The nanobody in this run covered a largely helical surface of an ArnR1-like winged helix-turn-helix domain-containing protein from the TACK group of archaea. That surface is rich in acidic side chains, with arginines and a few nonpolar residues among them. All structures here were modelled, and each effect on binding is a prediction from the modelled interface, not a measurement.

Target sequence: MTKYRTRLQIIAEILEIVREGAKKTHIMYQANLSYKLLVKYLNEVLECGLVRVNKEDCYVVAPKGKKFLKRFNSYEERRDHVKDELKMVKEEKALLEQMYTNSRADTSQKAKFAKKSLDIR

Starting nanobody: DVQLVESGGGLVQAGGSLRLSCAASGFTFSRYAMYWGRQAPGKGREWVSGINGDGDRTAYASSVKGRFTISRDNAKNTLYLQMNNLKPEDTALYYCVKRNLYYALSPNLSDDNAYWGQGTQVTVSS

Folding the sequences together gives this model.
């Protein structure tokens, strides 16, 4: 949610907002940033060459910033894929542990709990 | 892998209502903005409504504002579009779209990497 955005996501949102040019206040509102955080991130993206300031004092994405956005999209897709795979691995591990627990005897209590766990809604 | 499955379309008379759903999987749903688009027969794709990751910011095309309501349930990984007072010009294939950004309320001209669902048909008869 707003308090858990990654640094890269915040930077990418700023770059998207300034694609056609934007003033500080527009960036602050659209990216939902406090003034302090806005200034911090704007200084960082200017220093890294991701953004420049034009003659009208608008922040505009630089060519390096456009490349950053393209790589960010690839990064986010890979990140989500990895998290999905980790979720599947955790679910497979849980199933294996239930099978092992059920086969060791003393099954009345454990089998009832294990079936409830596998039937987690 | 990203999957978006729309449902809830159908045939409805003018003035009627429909609620569209989009079931999402393969990504952390609450991290991303979503929107609904539509494509009428013989026309290009049109942005309808967008919503940010936690659902507290929404935007609407002028043609649907006041009649359509976008919402999301992040616990169910589901995006919704409540459509009221439907008109024949709302007839279209409706599809949901995942963005890679959290606050993408405006149409994005660079949606090359956006994920699109297959769509659900809405037909509004006179």
């Amino acid at each position: 949610m707003t308090k858990y955005r990654t640094r890269l996501q915040i930077i990418a949102e700023i770059l998207e907002i300034v694609r056609e040019g934007a003033k500080k206040t527009h960036i602050m509102y659209q990216a939902n940033l406090s003034y302090k955080l806005l200034v911090k991130y704007l200084n960082e993206v200017l220093e890294c060459g991701l953004v420049r300031v034009n003659k009208e004092d608008c922040y505009v994405v630089a060519p390096k910033g456009k490349k950053f956005l393209k790589r960010f999209n690839s990064y986010e897709e890979r990140r989500d894929h990895v998290k999905d795979e980790l979720k599947m691995v955790k679910e497979e591990k849980a199933l294996l542990e239930q099978m092992y627990t059920n086969s060791r005897a003393d099954t009345s209590q454990k089998a009832k709990f294990a079936k409830k766990s596998l039937d987690i809604r | 892998d990203v999957q978006l499955v729309e449902s809830g379309g159908g045939l409805v008379q003018a003035g009627g209502s429909l609620r569209l759903s989009c079931a999402a999987s393969g990504f952390t749903f609450s991290r991303y903005a979503m929107y609904w688009g539509r494509q009428a027969p013989g026309k290009g794709r049109e942005w309808v409504s967008g919503i940010n990751g936690d659902g507290d910011r929404t935007a609407y095309a002028s043609s649907v504002k006041g009649r359509f309501t976008i919402s999301r349930d992040n616990a169910k990984n589901t995006l919704y579009l409540q459509m009221n007072n439907l008109k024949p010009e709302d007839t279209a294939l409706y599809y949901c779209v995942k963005r890679n950004l959290y606050y993408a309320l405006s149409p994005n001209l660079s949606d090359d990497n956006a994920y699109w669902g297959q769509g659900t048909q809405v037909t509004v008869s006179s």

Numbering runs sequentially along each chain, not by an antibody scheme. Every change was made to the binder, and each round was compared with the working design, the best so far.

Round 1 changed glycine 26 to arginine and tyrosine 32 to leucine in CDR1. Gly26 only grazed the target, while Tyr32 packed against and hydrogen-bonded to the target's Glu76 and Asp80. Computed binding stayed level, and the working design was kept. Neither new residue held a steady contact, but the binder shifted and found other contacts, which perhaps compensated.

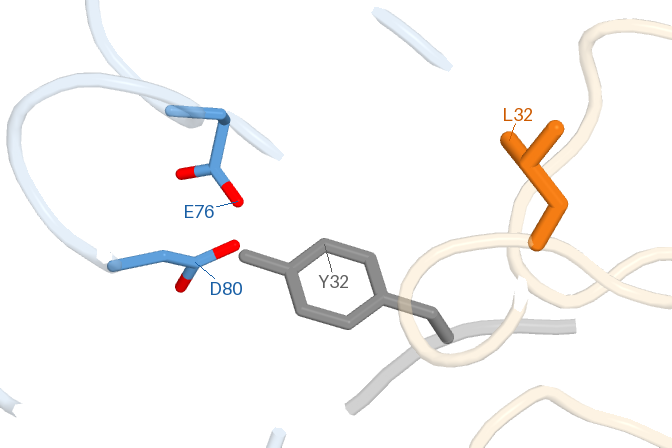
Tyrosine 32 to leucine near the target's Glu76 and Asp80, with the old side chain gray, the new one orange and target residues blue. These views use one predicted model apiece and draw its polar contacts as dashes; only those that persist from model to model count as bonds in the text.

Round 2 took arginine 31 to lysine and asparagine 100 to arginine. Arg31 had a salt bridge to the target's Glu76 and a backbone hydrogen bond to Gln9, and CDR3's Asn100 hydrogen-bonded to the target's Asn73. The predicted effect was negative. The variant could not be placed confidently, so contacts offered no explanation.

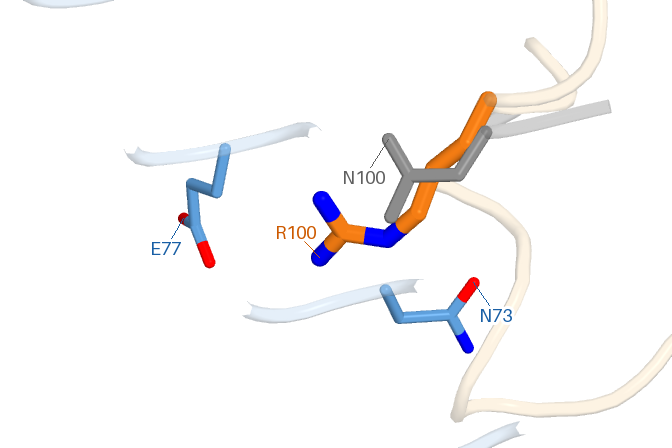
Asparagine 100 to arginine, with the target's Asn73 and Glu77.

Round 3 tried tyrosine 32 to proline and tyrosine 115 to leucine. Tyr32 bonded to the target's Glu76 and Asp80, and Tyr115 to its Glu77. The pair scored below the working design, with no reliable pose. Since leucine had been tolerated at 32, proline's backbone constraint was one suspect.

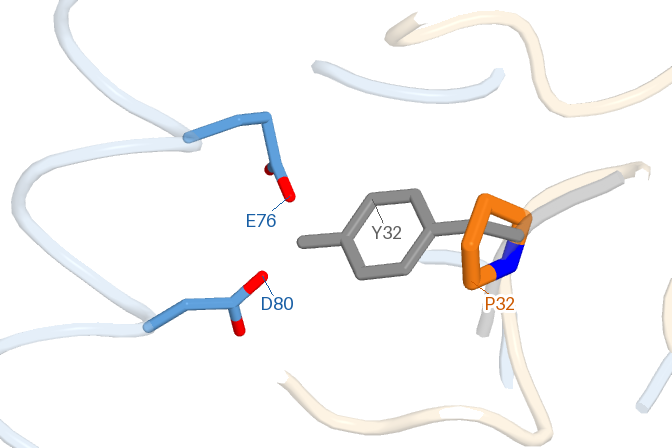
Tyrosine 32 to proline, laid onto the earlier pose by the target's Glu76 and Asp80.

In round 4, asparagine 100 to arginine came with tyrosine 103 to serine. Asn100 bonded to the target's Asn73, while Tyr103 lay against the target's Arg5, Glu13, Ala31 and Asn32. Predicted affinity was lower and the placement uncertain. Serine could hardly cover the ring's surface, although Arg100 may also have been responsible.

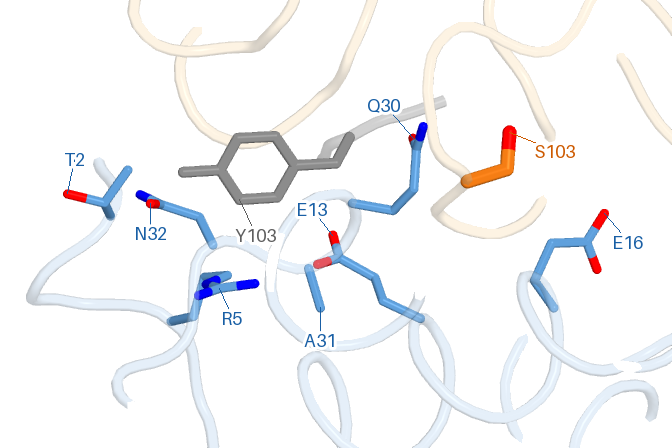
Tyrosine 103 to serine, overlaid on the earlier pose near the target's Arg5, Glu13, Ala31 and Asn32.

Round 5 changed arginine 99 to histidine and leucine 101 to tyrosine in CDR3. Arg99 brushed the target's Glu16, and Leu101 packed against Ala12, Glu13 and Glu16. Computed binding went down. No trustworthy pose emerged to show why.

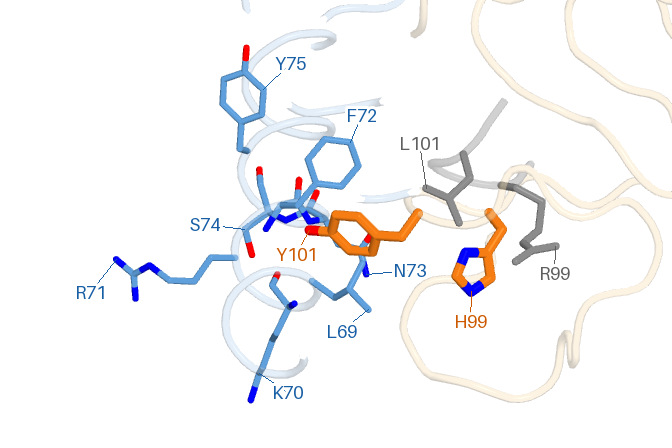
Leucine 101 to tyrosine and arginine 99 to histidine, laid onto the earlier pose beside the target's Leu69 through Tyr75.

Round 6 took tyrosine 32 to histidine and tyrosine 115 to lysine, replacing the rings that met the target's Glu76, Asp80 and Glu77. This was predicted to be harmless but no improvement, and was not kept. His32 only skimmed Asp80 and Lys115 found no steady partner, suggesting that neither tyrosine was essential in this design.

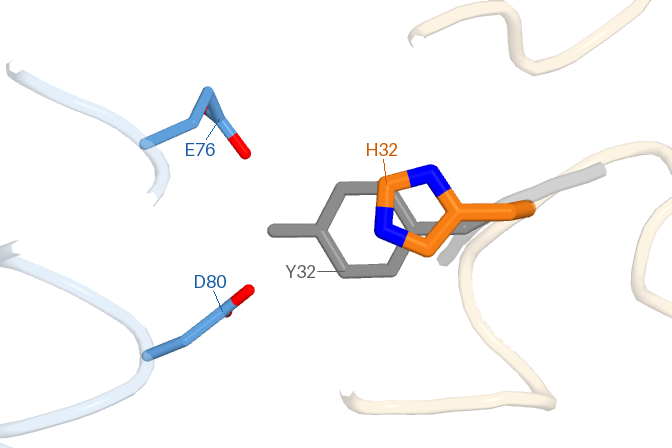
Tyrosine 32 to histidine, with the target's Glu76 and Asp80.

Round 7 paired phenylalanine 27 to glutamate with arginine 57 to tyrosine. Phe27 rested on the target's Asp80, and CDR2's Arg57 bonded to the backbone of the target's Tyr29 and packed against Asn32. The changes were predicted to be harmful, and the pose was unresolved. Glutamate may have been repelled by Asp80, or the arginine's bond missed.

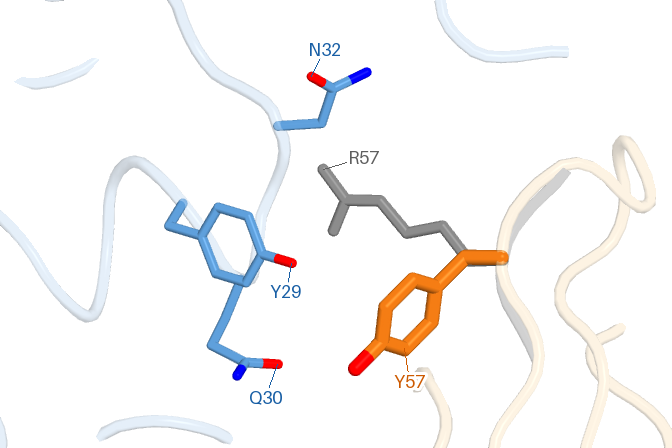
Arginine 57 to tyrosine, overlaid on the earlier pose by the target's Tyr29, Gln30 and Asn32.

Round 8 brought leucine 101 to phenylalanine and aspartate 111 to isoleucine. Leu101 sat against the target's Ala12, Glu13 and Glu16, while Asp111 had no steady partner. Predicted affinity was higher, and this became the working design. Phe101 kept the leucine's contacts and reached the target's Leu69 and Phe72, while Ile111 hardly met the target. Added nonpolar packing was a likely reason, though removing a negative charge near an acidic surface could also have helped.

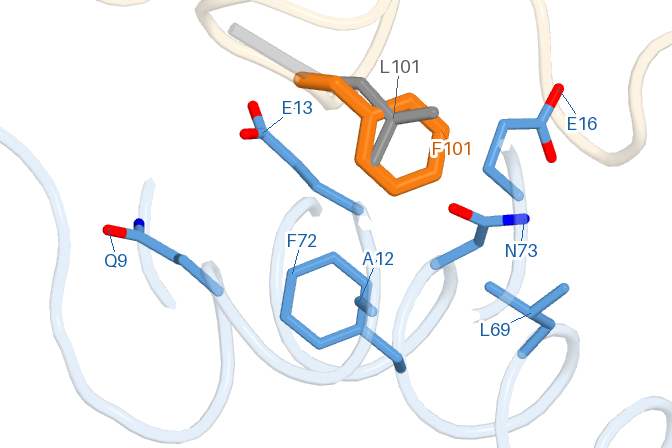
Leucine 101 to phenylalanine among the target's Ala12, Glu13, Glu16, Leu69 and Phe72.

Round 9 changed only alanine 104 to leucine, where the CDR3 alanine had just grazed the target's Glu13 and Glu16. Computed binding went up sharply, and the change was kept. Leu104 packed against the target's Glu16 and Ile17, probably filling space that a methyl group could not. The binder's Phe101 lost touch with Leu69, so that contact seemed dispensable.

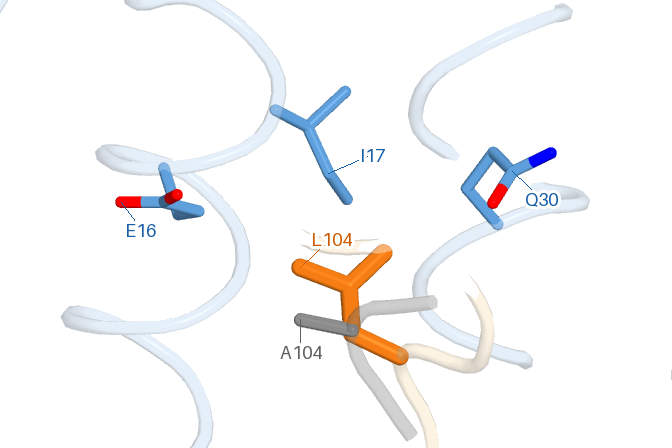
Alanine 104 to leucine, with the target's Glu16, Ile17 and Gln30.

Round 10 took asparagine 113 to glycine and tyrosine 115 to arginine. Asn113 packed against the target's Asn73, and Tyr115 hydrogen-bonded to its Glu77. The variant scored above the working design and replaced it. Both new residues made only glancing contact, but the binder's Pro107 and Asn108 gained contacts with the target's Glu16. Glycine may have let CDR3 settle, or arginine may have suited the nearby negative charge.

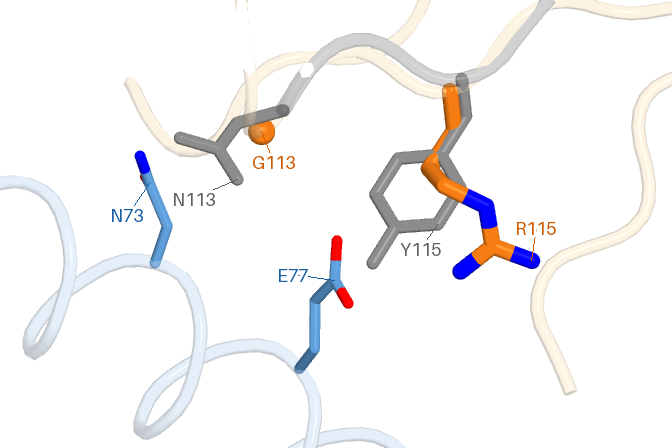
Asparagine 113 to glycine and tyrosine 115 to arginine, with the target's Asn73 and Glu77.

Round 11 tried tyrosine 32 to phenylalanine and arginine 57 to histidine. Tyr32 hydrogen-bonded to the target's Glu76 and Asp80, and Arg57 to the backbone of its Tyr29. The predicted effect was negative. Phe32 still packed but lacked the bonding hydroxyl, and His57 lost the backbone bond. Earlier tolerance at 32 pointed tentatively toward the arginine's loss.

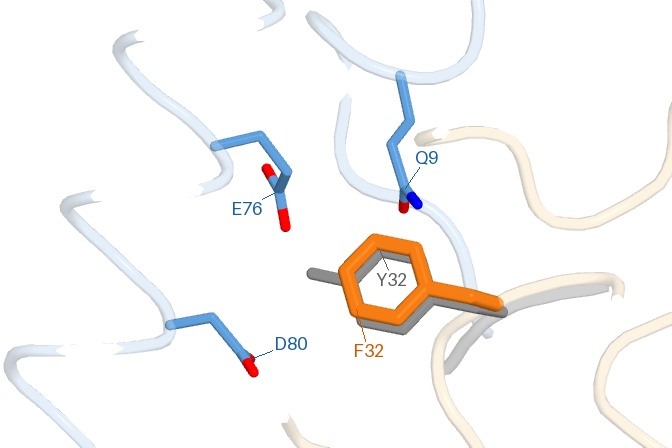
Tyrosine 32 to phenylalanine, with the target's Gln9, Glu76 and Asp80.

Round 12 changed tyrosine 102 to lysine and aspartate 112 to glycine. Tyr102 packed against the target's Tyr4 and Arg5, its backbone bonding to Glu13, while Asp112 was barely in contact. Computed binding went down steeply. Lys102 bonded only to the backbone of the target's Lys3, the pose shifted, and the binder's Arg99 lost a salt bridge to Glu16. Trading a ring for a positive charge beside the target's Arg5 was the likelier cause.

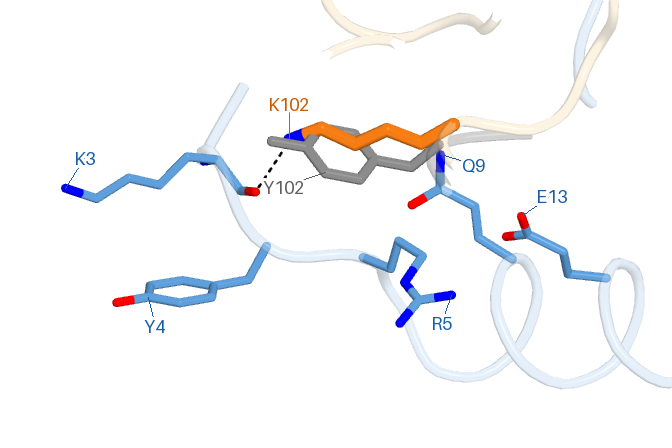
Tyrosine 102 to lysine near the target's Lys3, Tyr4, Arg5 and Glu13.

In round 13, tyrosine 32 to asparagine accompanied leucine 104 to asparagine. Tyr32 met the target's Glu76 and Asp80, and Leu104 its Glu16 and Ile17. Predicted affinity was much lower. Asn32 had no steady contact, and Asn104 made just a backbone bond to the target's Glu13. This fitted a need for nonpolar bulk at 104, though CDR1 lost contacts too.

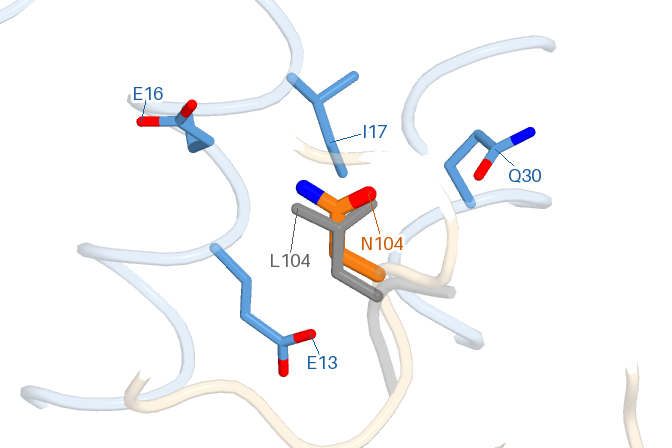
Leucine 104 to asparagine, with the target's Glu13, Glu16 and Ile17.

Round 14 took aspartate 54 to glutamine and asparagine 108 to arginine. CDR2's Asp54 brushed the target's Tyr4, and Asn108 bonded through its backbone to the target's Glu16. The predicted effect was positive, and both were carried forward. Gln54 packed against Tyr4, while Arg108 kept the backbone bond and formed a salt bridge with the target's Glu20, despite lying near its Arg19. CDR1 also rearranged, with Thr28 bonding to the target's Asp80. Any of these could have contributed.

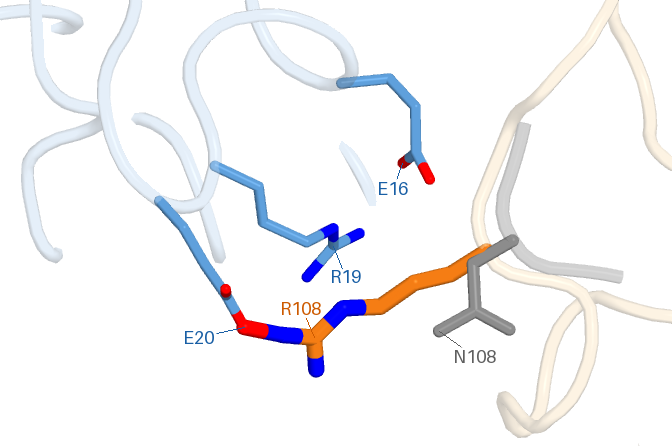
Asparagine 108 to arginine, with the target's Glu16, Arg19 and Glu20.

Round 15 paired phenylalanine 27 to histidine with tyrosine 102 to phenylalanine. Phe27 now only skimmed the target's Asp80, while Tyr102 packed broadly and hydrogen-bonded to the target's Glu76 and Arg79. Predicted affinity was about the same, so the working design stood. His27 stayed peripheral, and Phe102 lost the hydroxyl's bonds but kept most of the packing and its backbone bonds. The ring apparently mattered more than the hydroxyl.

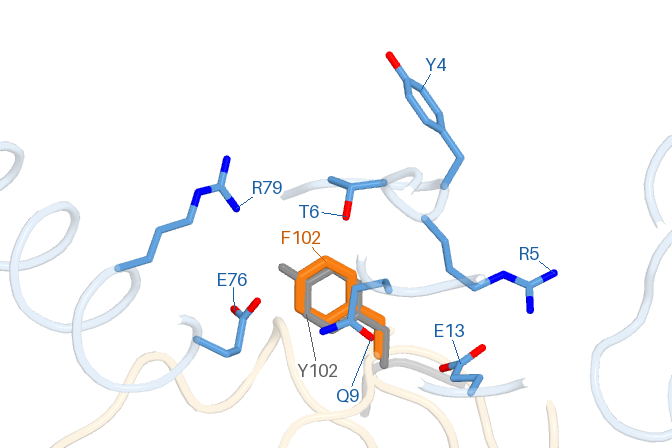
Tyrosine 102 to phenylalanine among the target's Tyr4, Arg5, Gln9, Glu13, Glu76 and Arg79.

Round 16 changed asparagine 100 to tryptophan and phenylalanine 101 to tyrosine. Asn100 bonded to the target's Gln9 and Asn73, and Phe101 nestled against Ala12, Glu13, Glu16 and Phe72. The variant scored far below the working design and had no dependable pose. Crowding was plausible, since every variant with a larger residue at 100 or tyrosine at 101 had fared poorly, though none was tested alone.

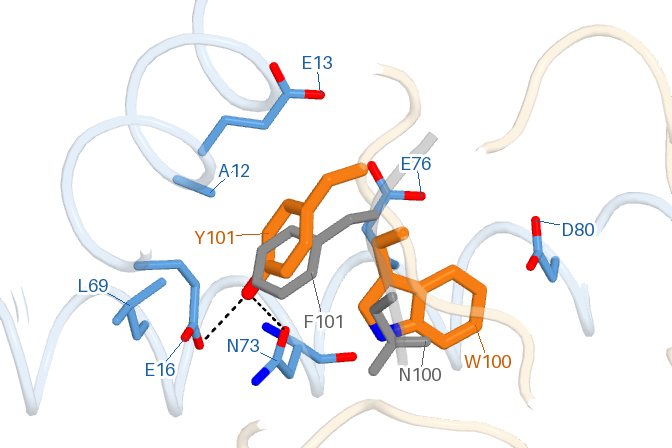
Phenylalanine 101 to tyrosine and asparagine 100 to tryptophan, with the target's Ala12, Glu13, Glu16, Asn73 and Glu76.

Round 17 took glutamine 54 to aspartate and arginine 99 to glycine. Gln54 rested on the target's Tyr4, and Arg99 formed a salt bridge with its Glu16. The pair was predicted to be very harmful. Both contacts vanished, as did the bonds from the binder's Thr28 to Asp80. Earlier working designs had carried Asp54, so losing the arginine probably weighed more.

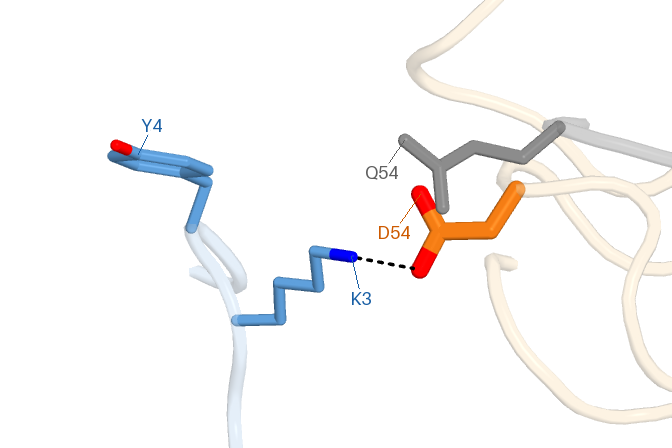
Glutamine 54 to aspartate, with the target's Lys3 and Tyr4.

The best design was therefore that of round 14, which scored far above the start and had a confidently modelled interface. It carried Gln54, Phe101, Leu104, Arg108, Ile111, Gly113 and Arg115, with Arg115 now salt-bridged to the target's Glu77.

Final nanobody: DVQLVESGGGLVQAGGSLRLSCAASGFTFSRYAMYWGRQAPGKGREWVSGINGQGDRTAYASSVKGRFTISRDNAKNTLYLQMNNLKPEDTALYYCVKRNFYYLLSPRLSIDGARWGQGTQVTVSS

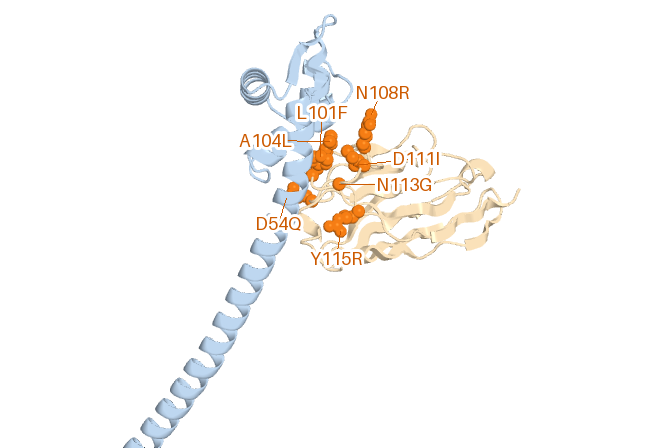
The final complex, with the target pale blue, the binder pale orange and side chains that differ from the start as orange spheres.

For this target, the predictions favor an interface carried by CDR3. Its core is a compact polar residue at binder position 100, phenylalanine at 101 against the target's Ala12 and Phe72, aromatic rings at 102 and 103 by the target's Arg5, and leucine at 104 against the target's Ile17. Only that leucine was tested alone. Around the core, the predictions favor binder arginines at 99, 108 and 115, facing the target's Glu16, Glu20 and Glu77, with support from CDR1 at the target's Glu76 and Asp80 and from glutamine at 54 on its Tyr4. With the caution due to paired changes, they argue against bulk at 100, tyrosine at 101, lysine at 102, small or polar replacements at 103 and 104, proline at 32, glutamate at 27, and giving up the arginines at 57 and 99.